Our target was a putative DNA binding protein from Streptococcus: MYQVIKMYGDWEPWWFLDGWTDDIVAQKRFATFESAASYYEKEWQKGCRHYSCYDSHQDFLAAFWNQEDERWCEECNEYLQQYHSLLLLKDGKPLPRQWHRKSLIKKNSQTPPKSCQMKD

The starting binder was this nanobody, numbered sequentially along its chain: EVQLVESGGGLVQPGGSLTLSCAASGFTISKYSMAWYRQAPGKKRELVATIPSTGFAYYMKSVKGRFTISRDNAKNSVYLQMNSLRAEDTAVYYCAAIRRRYYLFYWGQGTLVTVSS

The two are predicted to dock like this:
Amino acid sequence: MYQVIKMYGDWEPWWFLDGWTDDIVAQKRFATFESAASYYEKEWQKGCRHYSCYDSHQDFLAAFWNQEDERWCEECNEYLQQYHSLLLLKDGKPLPRQWHRKSLIKKNSQTPPKSCQMKD
Amino acid sequence: EVQLVESGGGLVQPGGSLTLSCAASGFTISKYSMAWYRQAPGKKRELVATIPSTGFAYYMKSVKGRFTISRDNAKNSVYLQMNSLRAEDTAVYYCAAIRRRYYLFYWGQGTLVTVSS
């Protein structure tokens, strides 16, 4: 079974920290890779148009964000960048290499956030 | 008192290896995602590797295949084996503990790794 998942939270999708499923805001299941990939690419194109920053990998994991979208983390004593993430998983896991697509490689994150810069 | 104490940093030649250690006290790491961050001079802190409580490690692209994160819950410790070091790996390395459900986030003091001829 294939799942296309949307997340919103403190982390890009490729870290899979404990409790990462708490950040899921939407998901759809698909019987075939083709239908899941088609849906993923449609949503991926929307993400690339809608957000000013993105980092997308060939294994169907992508993060989208706007620099000003942050939250205060009391535990961290700092502001954390918030990410909208898009994932295509097979049985809850990242896809094996044979399904990777180089056309998904895309990154635009070079502009530092002016108002979100933490002093270190 | 909760502490994460990093050690093992130092000066090493390109292509060399180092092992970083992180000893936790005041809490047990067993239910936490553990992580290594690094911060190079004049750059933002970046996440290098994570190891959730399940033990399956994840890495940033530039270190995958060269670095290995591991955890020893019995010793309450986390490690980062760094091989094939490059000048771009020069940074202060920080150990971190994250418990997502409770939003707990602890940092160590950092240990300096310098990769230079």
């Amino acid at each position: 079974m294939y799942q296309v998942i949307k997340m919103y939270g403190d982390w890009e999708p490729w870290w899979f920290l404990d409790g990462w499923t708490d950040d899921i805001v939407a998901q759809k299941r698909f019987a075939t890779f083709e239908s899941a990939a088609s849906y993923y690419e449609k949503e991926w194109q929307k993400g690339c148009r809608h957000y000013s920053c993105y980092d997308s990998h060939q294994d169907f994991l992508a993060a989208f964000w706007n620099q000003e979208d942050e939250r205060w983390c009391e535990e961290c004593n700092e502001y954390l960048q918030q990410y909208h993430s898009l994932l295509l998983l097979k049985d809850g896991k990242p896809l094996p290499r044979q399904w990777h697509r180089k056309s998904l490689i895309k990154k635009n994150s070079q502009t530092p956030p002016k108002s979100c810069q933490m002093k270190d | 008192e909760v502490q994460l104490v990093e050690s093992g940093g130092g000066l090493v030649q390109p292509g060399g290896s180092l092992t970083l250690s992180c000893a936790a006290s005041g809490f047990t790491i067993s239910k936490y995602s553990m992580a290594w961050y690094r911060q190079a001079p004049g750059k933002k802190r970046e996440l290098v590797a994570t190891i959730p409580s399940t033990g399956f490690a994840y890495y940033m692209k530039s270190v995958k295949g060269r670095f290995t994160i591991s955890r020893d819950n019995a010793k309450n410790s986390v490690y980062l084996q760094m091989n094939s070091l490059r000048a771009e790996d020069t940074a202060v390395y920080y150990c971190a503990a994250i418990r997502r459900r409770y939003y707990l986030f602890y940092w160590g003091q950092g240990t300096l790794v310098t990769v230079s001829s």

Every structure and outcome here was predicted by computation, and none was measured in an experiment.

The first mutant carried Tyr58Glu, in the binder's CDR2, where the tyrosine had rested against the target's Trp15 and Phe16. The prediction: essentially no change in binding. Glutamate kept the Trp15 contact but lost Phe16, and the binder also gave up Thr50's hydrogen bond to the Trp15 backbone and Tyr103's packing against target Glu75. The ring seemed dispensable. The starting design remained the template, the best design so far and the basis for the next mutant.

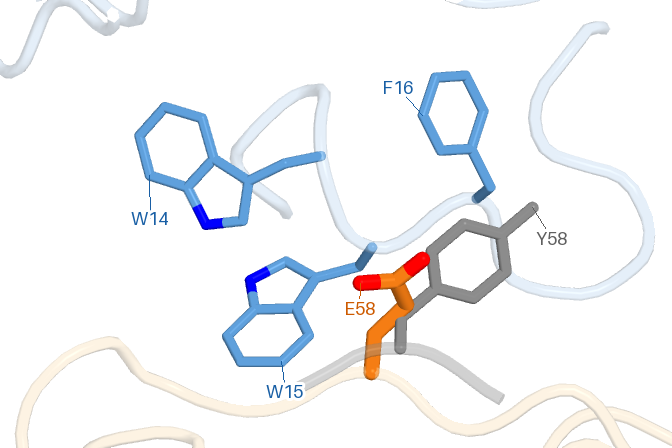
Tyr58Glu beside target Trp14, Trp15 and Phe16, with the old side chain gray, the new one orange and target residues blue. The close-ups each come from a single predicted structure, whose polar contacts are dashed; the text goes by what most predictions agree on, which may be fewer bonds.

Next came Ser33Leu with Tyr58Asp, again removing that ring. Ser33, in CDR1, had touched target Leu17 and hydrogen-bonded to both the backbone and side chain of target Asp18. Together, these changes sharply decreased the binder's predicted affinity. No reliable complex emerged. Leucine's side chain could not supply serine's hydrogen bonds, a plausible cause, although this pair alone could not assign blame.

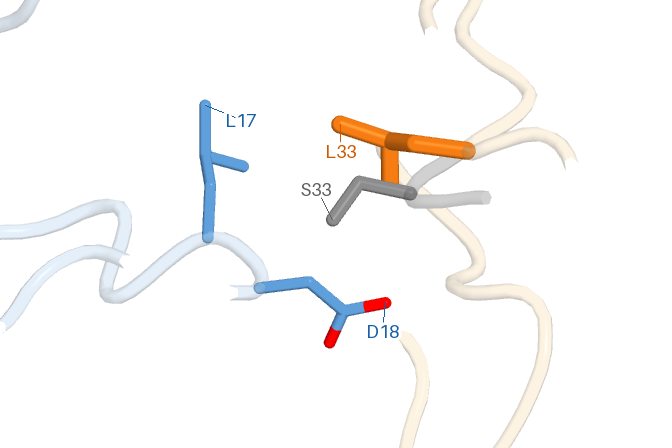
Ser33Leu with target Leu17 and Asp18.

Tyr58Glu was then paired with Phe105Tyr, in CDR3, where phenylalanine had lain against target Trp11 and Cys76. What happened to predicted binding was that it stayed about level. Tyr105 kept both contacts, reached target Cys116 and hydrogen-bonded to target Asp10, while the first mutant's losses recurred. Apparently there was room for a hydroxyl, but little to gain from it.

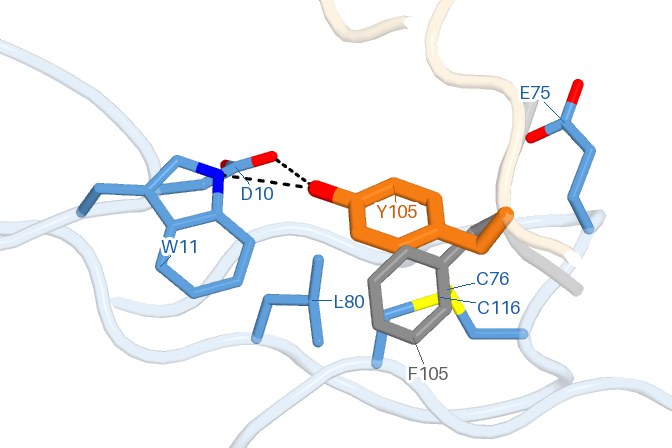
Phe105Tyr among target Asp10, Trp11, Cys76 and Cys116.

The next mutant combined Thr50Met and Tyr103Asn. Thr50, in CDR2, had sat against target Trp15 and Leu17, bonding to the Trp15 backbone, while Tyr103, in CDR3, had leaned on target Glu75. Modelled binding deteriorated relative to the template. The binder could not be placed with confidence. Methionine may have been too long for threonine's space, but the loss of the tyrosine could also have mattered.

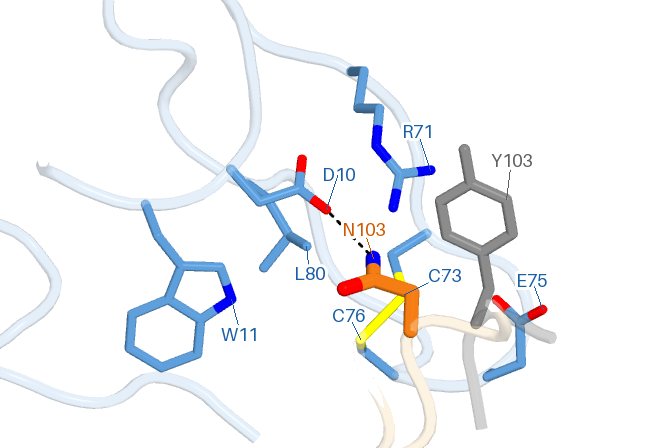
Tyr103Asn with target residues including Trp11, Arg71 and Glu75.

Let's talk about Ser33Leu alone, which removed the hydroxyl that had held target Asp18, beside Leu17. It hurt predicted binding badly. Again there was no dependable structure, so leucine here was enough to do the damage without Tyr58Asp. This target loop probably needed a small, polar partner.

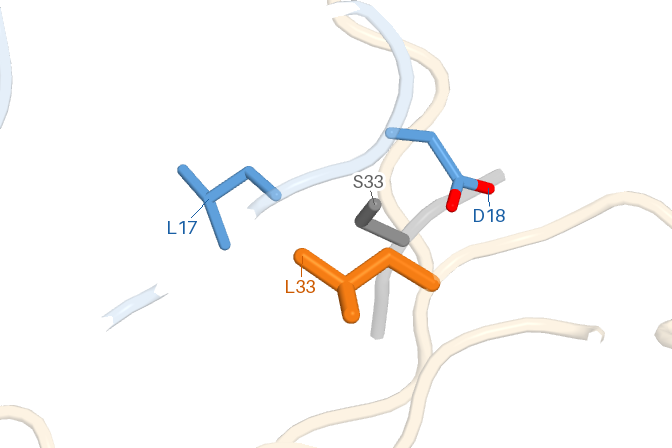
Ser33Leu as a single mutation, beside target Leu17 and Asp18.

Thr50Tyr and Tyr103Arg revisited the threonine on target Trp15 and Leu17 and the tyrosine on target Glu75. Put simply, this binder was expected to stick far less tightly. Its placement was uncertain. Both larger replacements for Thr50 had now appeared in weaker mutants, which suggested crowding, though neither came alone.

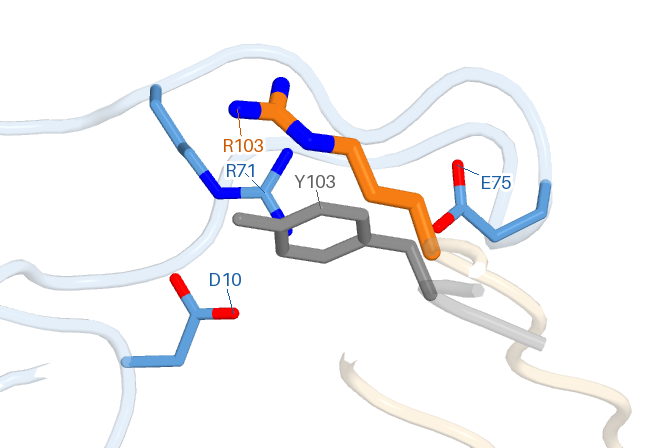
Tyr103Arg with target Asp10, Arg71 and Glu75.

Arg100Lys and Phe105Leu both altered CDR3. Arg100 had touched target Gly19 and formed a salt bridge with Asp23, and Phe105 had covered target Trp11 and Cys76. The computed result: about the same binding. Lysine only grazed target Asp18 and Gly19, and leucine only grazed target Met118. The contacts did not explain why those losses cost so little.

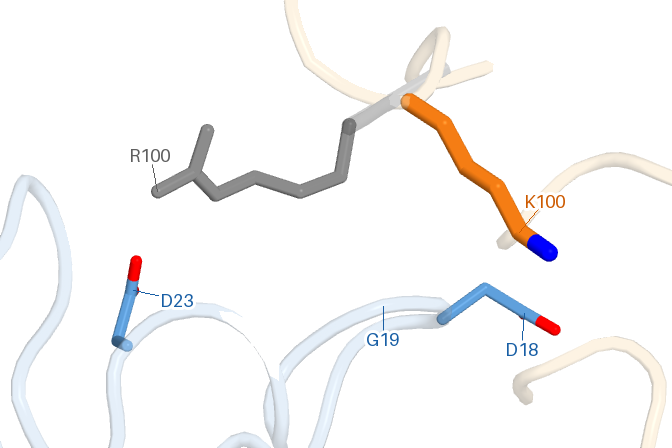
Arg100Lys near target Asp18, Gly19 and Asp23.

Tyr102Phe took the hydroxyl from a CDR3 residue that had just brushed target Glu75. This change left the binder's predicted affinity roughly unaltered. The binder shifted and the phenylalanine settled against Glu75, so the hydroxyl seemed to have contributed little. The starting design was still the template.

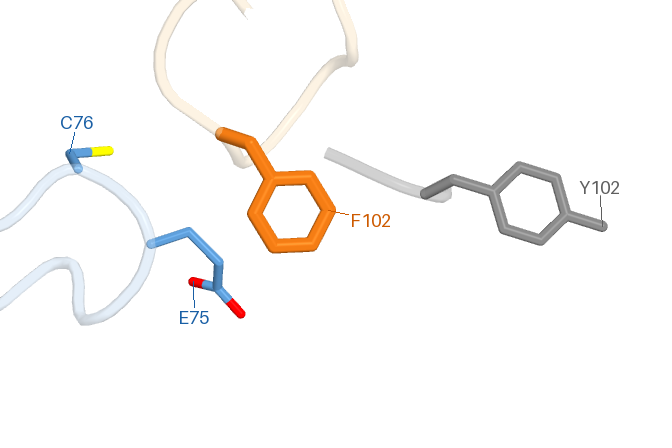
Tyr102Phe near target Glu75 and Cys76, with the old binder laid onto the new pose.

The following mutant joined Tyr58Glu, at the contact with target Trp15 and Phe16, to Leu104Glu, at a CDR3 position with no steady partner. What predicted binding did here was go up, and this became the template. Glu58 kept Trp15, Glu104 brushed target Glu75, and binder Phe105 gained contact with Glu75, while Thr50 lost its hydrogen bond. Since Tyr58Glu alone had been neutral, the gain probably came from Leu104Glu or the combination. A faint contact between two acids offered no explanation.

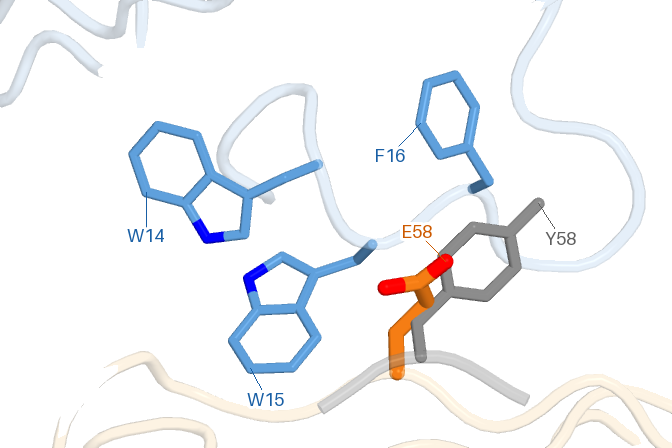
Tyr58Glu against target Trp14, Trp15 and Phe16.

On that template came Phe56Arg and Tyr103Arg. Phe56, in CDR2, had lacked a steady target contact, and Tyr103 by now only skimmed target Glu75. Computed binding improved over the template, and both mutations were carried forward. Arg56 found no steady partner, and Arg103 sat near the like charge of target Arg71, but the binder's framework Arg45 regained a salt bridge with target Glu78. Extra positive charge may have suited this largely acidic site, though neither mutation could be credited separately.

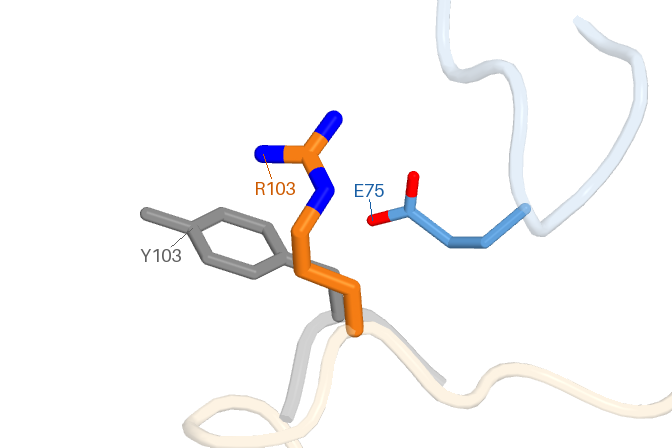
Tyr103Arg beside target Glu75.

Let's turn to Thr50Glu with Pro52Asn, both in CDR2. Thr50 had still rested on target Trp15 and Leu17, and Pro52 had lightly touched target Phe16 and Asp18. The pair greatly harmed predicted binding. No trustworthy arrangement was found. A longer, charged side chain against hydrophobic residues was a likely liability, but the asparagine's share was unknown.

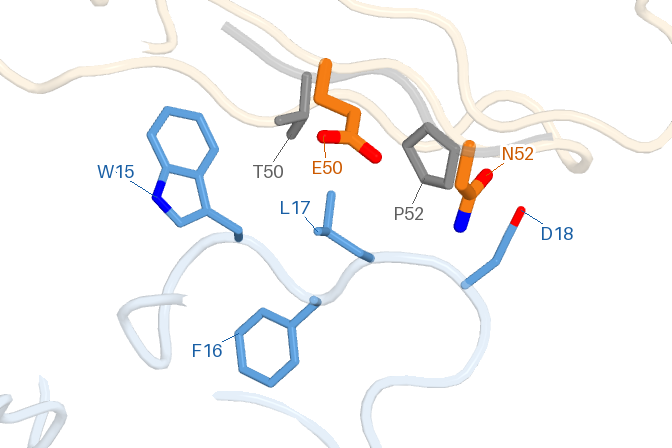
Thr50Glu and Pro52Asn along target Trp15, Phe16, Leu17 and Asp18.

Ser53His came with Glu58Thr. Ser53, in CDR2, had hydrogen-bonded to target Asp18 through both its backbone and its hydroxyl, while Glu58 had lain on target Trp15. In short, the mutant was modelled to hold on much more weakly. It had no well-defined position on the target. Because position 58 had already tolerated one substitution, suspicion fell on the bulky histidine, without proof.

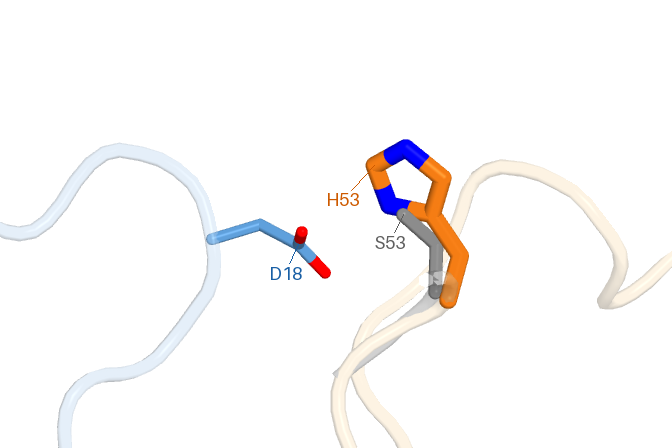
Ser53His beside target Asp18, with the mutant laid onto the earlier design's pose.

Pro52Leu and Glu104His replaced two light contacts, the proline's with target Phe16 and Asp18 and the glutamate's with target Glu75. The prediction: a far worse binder. The nanobody shifted, bringing its Leu52 and Ile98 onto target Leu17 and its Arg100 to target Trp11 and Trp20. Meanwhile, binder Ser33 lost Leu17 and its bond to the Asp18 backbone, and Arg45 lost its salt bridge. Leucine may have pushed Ser33 out of place, although histidine could have contributed.

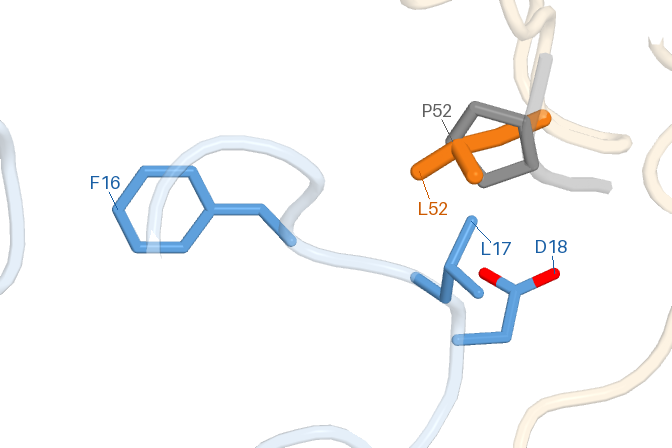
Pro52Leu with target Phe16, Leu17 and Asp18.

Pro52Thr changed only that proline at the edge of target Phe16 and Asp18. This change greatly increased the binder's predicted affinity, and the mutant became the template. Threonine fitted against target Leu17 and Asp18, and the only loss was binder Arg100's hydrogen bond to the backbone of target Gly19. Its short, branched side chain probably filled the space without displacing its neighbors, as leucine and asparagine may not have managed.

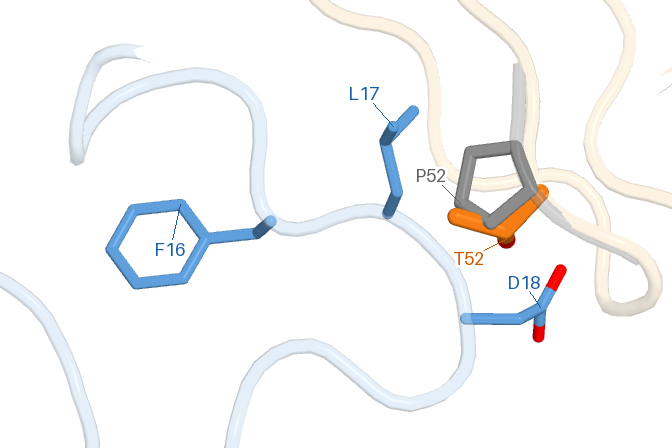
Pro52Thr with target Phe16, Leu17 and Asp18.

Ser53Gly and Tyr59Phe removed two CDR2 hydroxyls. Ser53 had bonded to target Asp18, whereas Tyr59 had scarcely reached target Trp15. What happened to modelled binding was that it fell steeply. The binder sat in a different orientation, with Gly53 grazing target Glu75 and Cys76, and Phe59 bonding backbone to backbone with Asp18. Losing the serine's grip seemed the likelier cause, though it was not isolated.

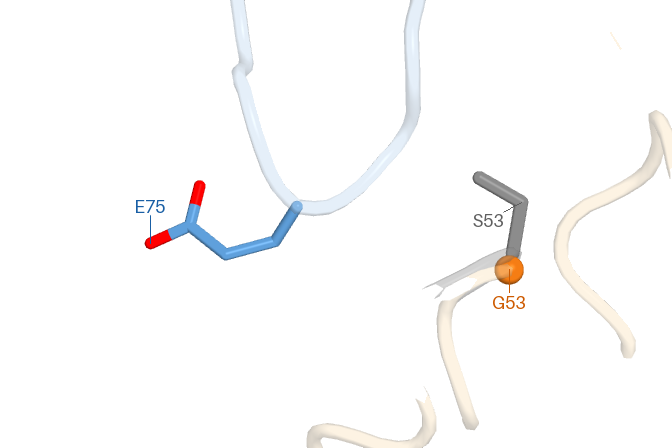
Ser53Gly near target Glu75, with the old binder laid onto the new pose.

Ser33Leu and Ser53His replaced both serines that had hydrogen-bonded to target Asp18. Predicted binding dropped far below the template's. No credible complex was obtained, consistent with bulky side chains disrupting the close polar contacts around that aspartate.

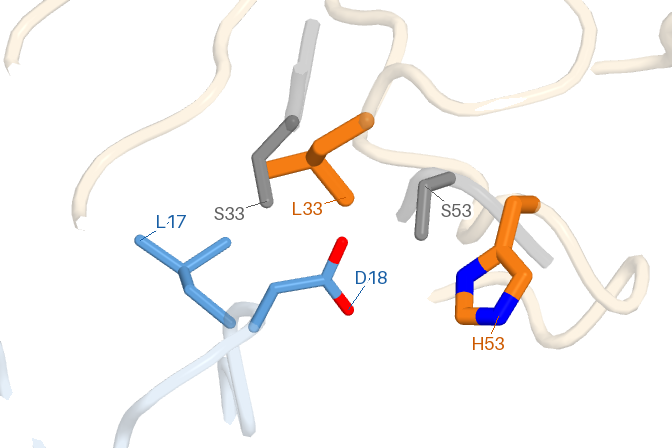
Ser33Leu and Ser53His with target Leu17 and Asp18.

The best design of the series therefore carried Pro52Thr, Phe56Arg, Tyr58Glu, Tyr103Arg and Leu104Glu. It had a confidently modelled interface and was predicted to bind far better than the start.

Its sequence was: EVQLVESGGGLVQPGGSLTLSCAASGFTISKYSMAWYRQAPGKKRELVATITSTGRAEYMKSVKGRFTISRDNAKNSVYLQMNSLRAEDTAVYYCAAIRRRYREFYWGQGTLVTVSS

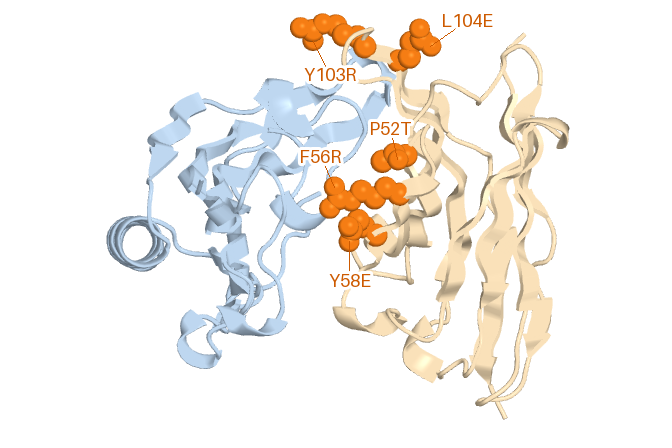
The whole final complex, with the target pale blue, the binder pale orange and the side chains that differ from the start as orange spheres.

So what did this target want? Above all, the predictions favored small, hydroxyl-bearing side chains along the target's stretch from Trp15 to Asp18: binder Ser33 and Ser53 to hydrogen-bond with Asp18, Thr52 to fit against Leu17 and Asp18, and Thr50 to rest on Trp15 and Leu17.

Around that center, the binder's Leu47, Glu58 and Met60 met target Trp15, its Arg56 now reached target Phe16, and its Ile98 and Phe105 met target Trp11. Binder Lys44, Arg45, Arg100 and Arg101 paired with target Glu70, Glu78, Asp23 and Asp22, respectively. The predictions allowed some freedom here, accepting tyrosine or glutamate at binder position 58 and fairly conservative changes at 100, 102 and 105.

They argued most clearly against leucine at 33 and, on the evidence of double mutants only, against larger residues at 50, leucine or asparagine at 52, and replacing Ser53. New contacts elsewhere did not rescue predicted binding once the hold on the target's Asp18 loop had loosened.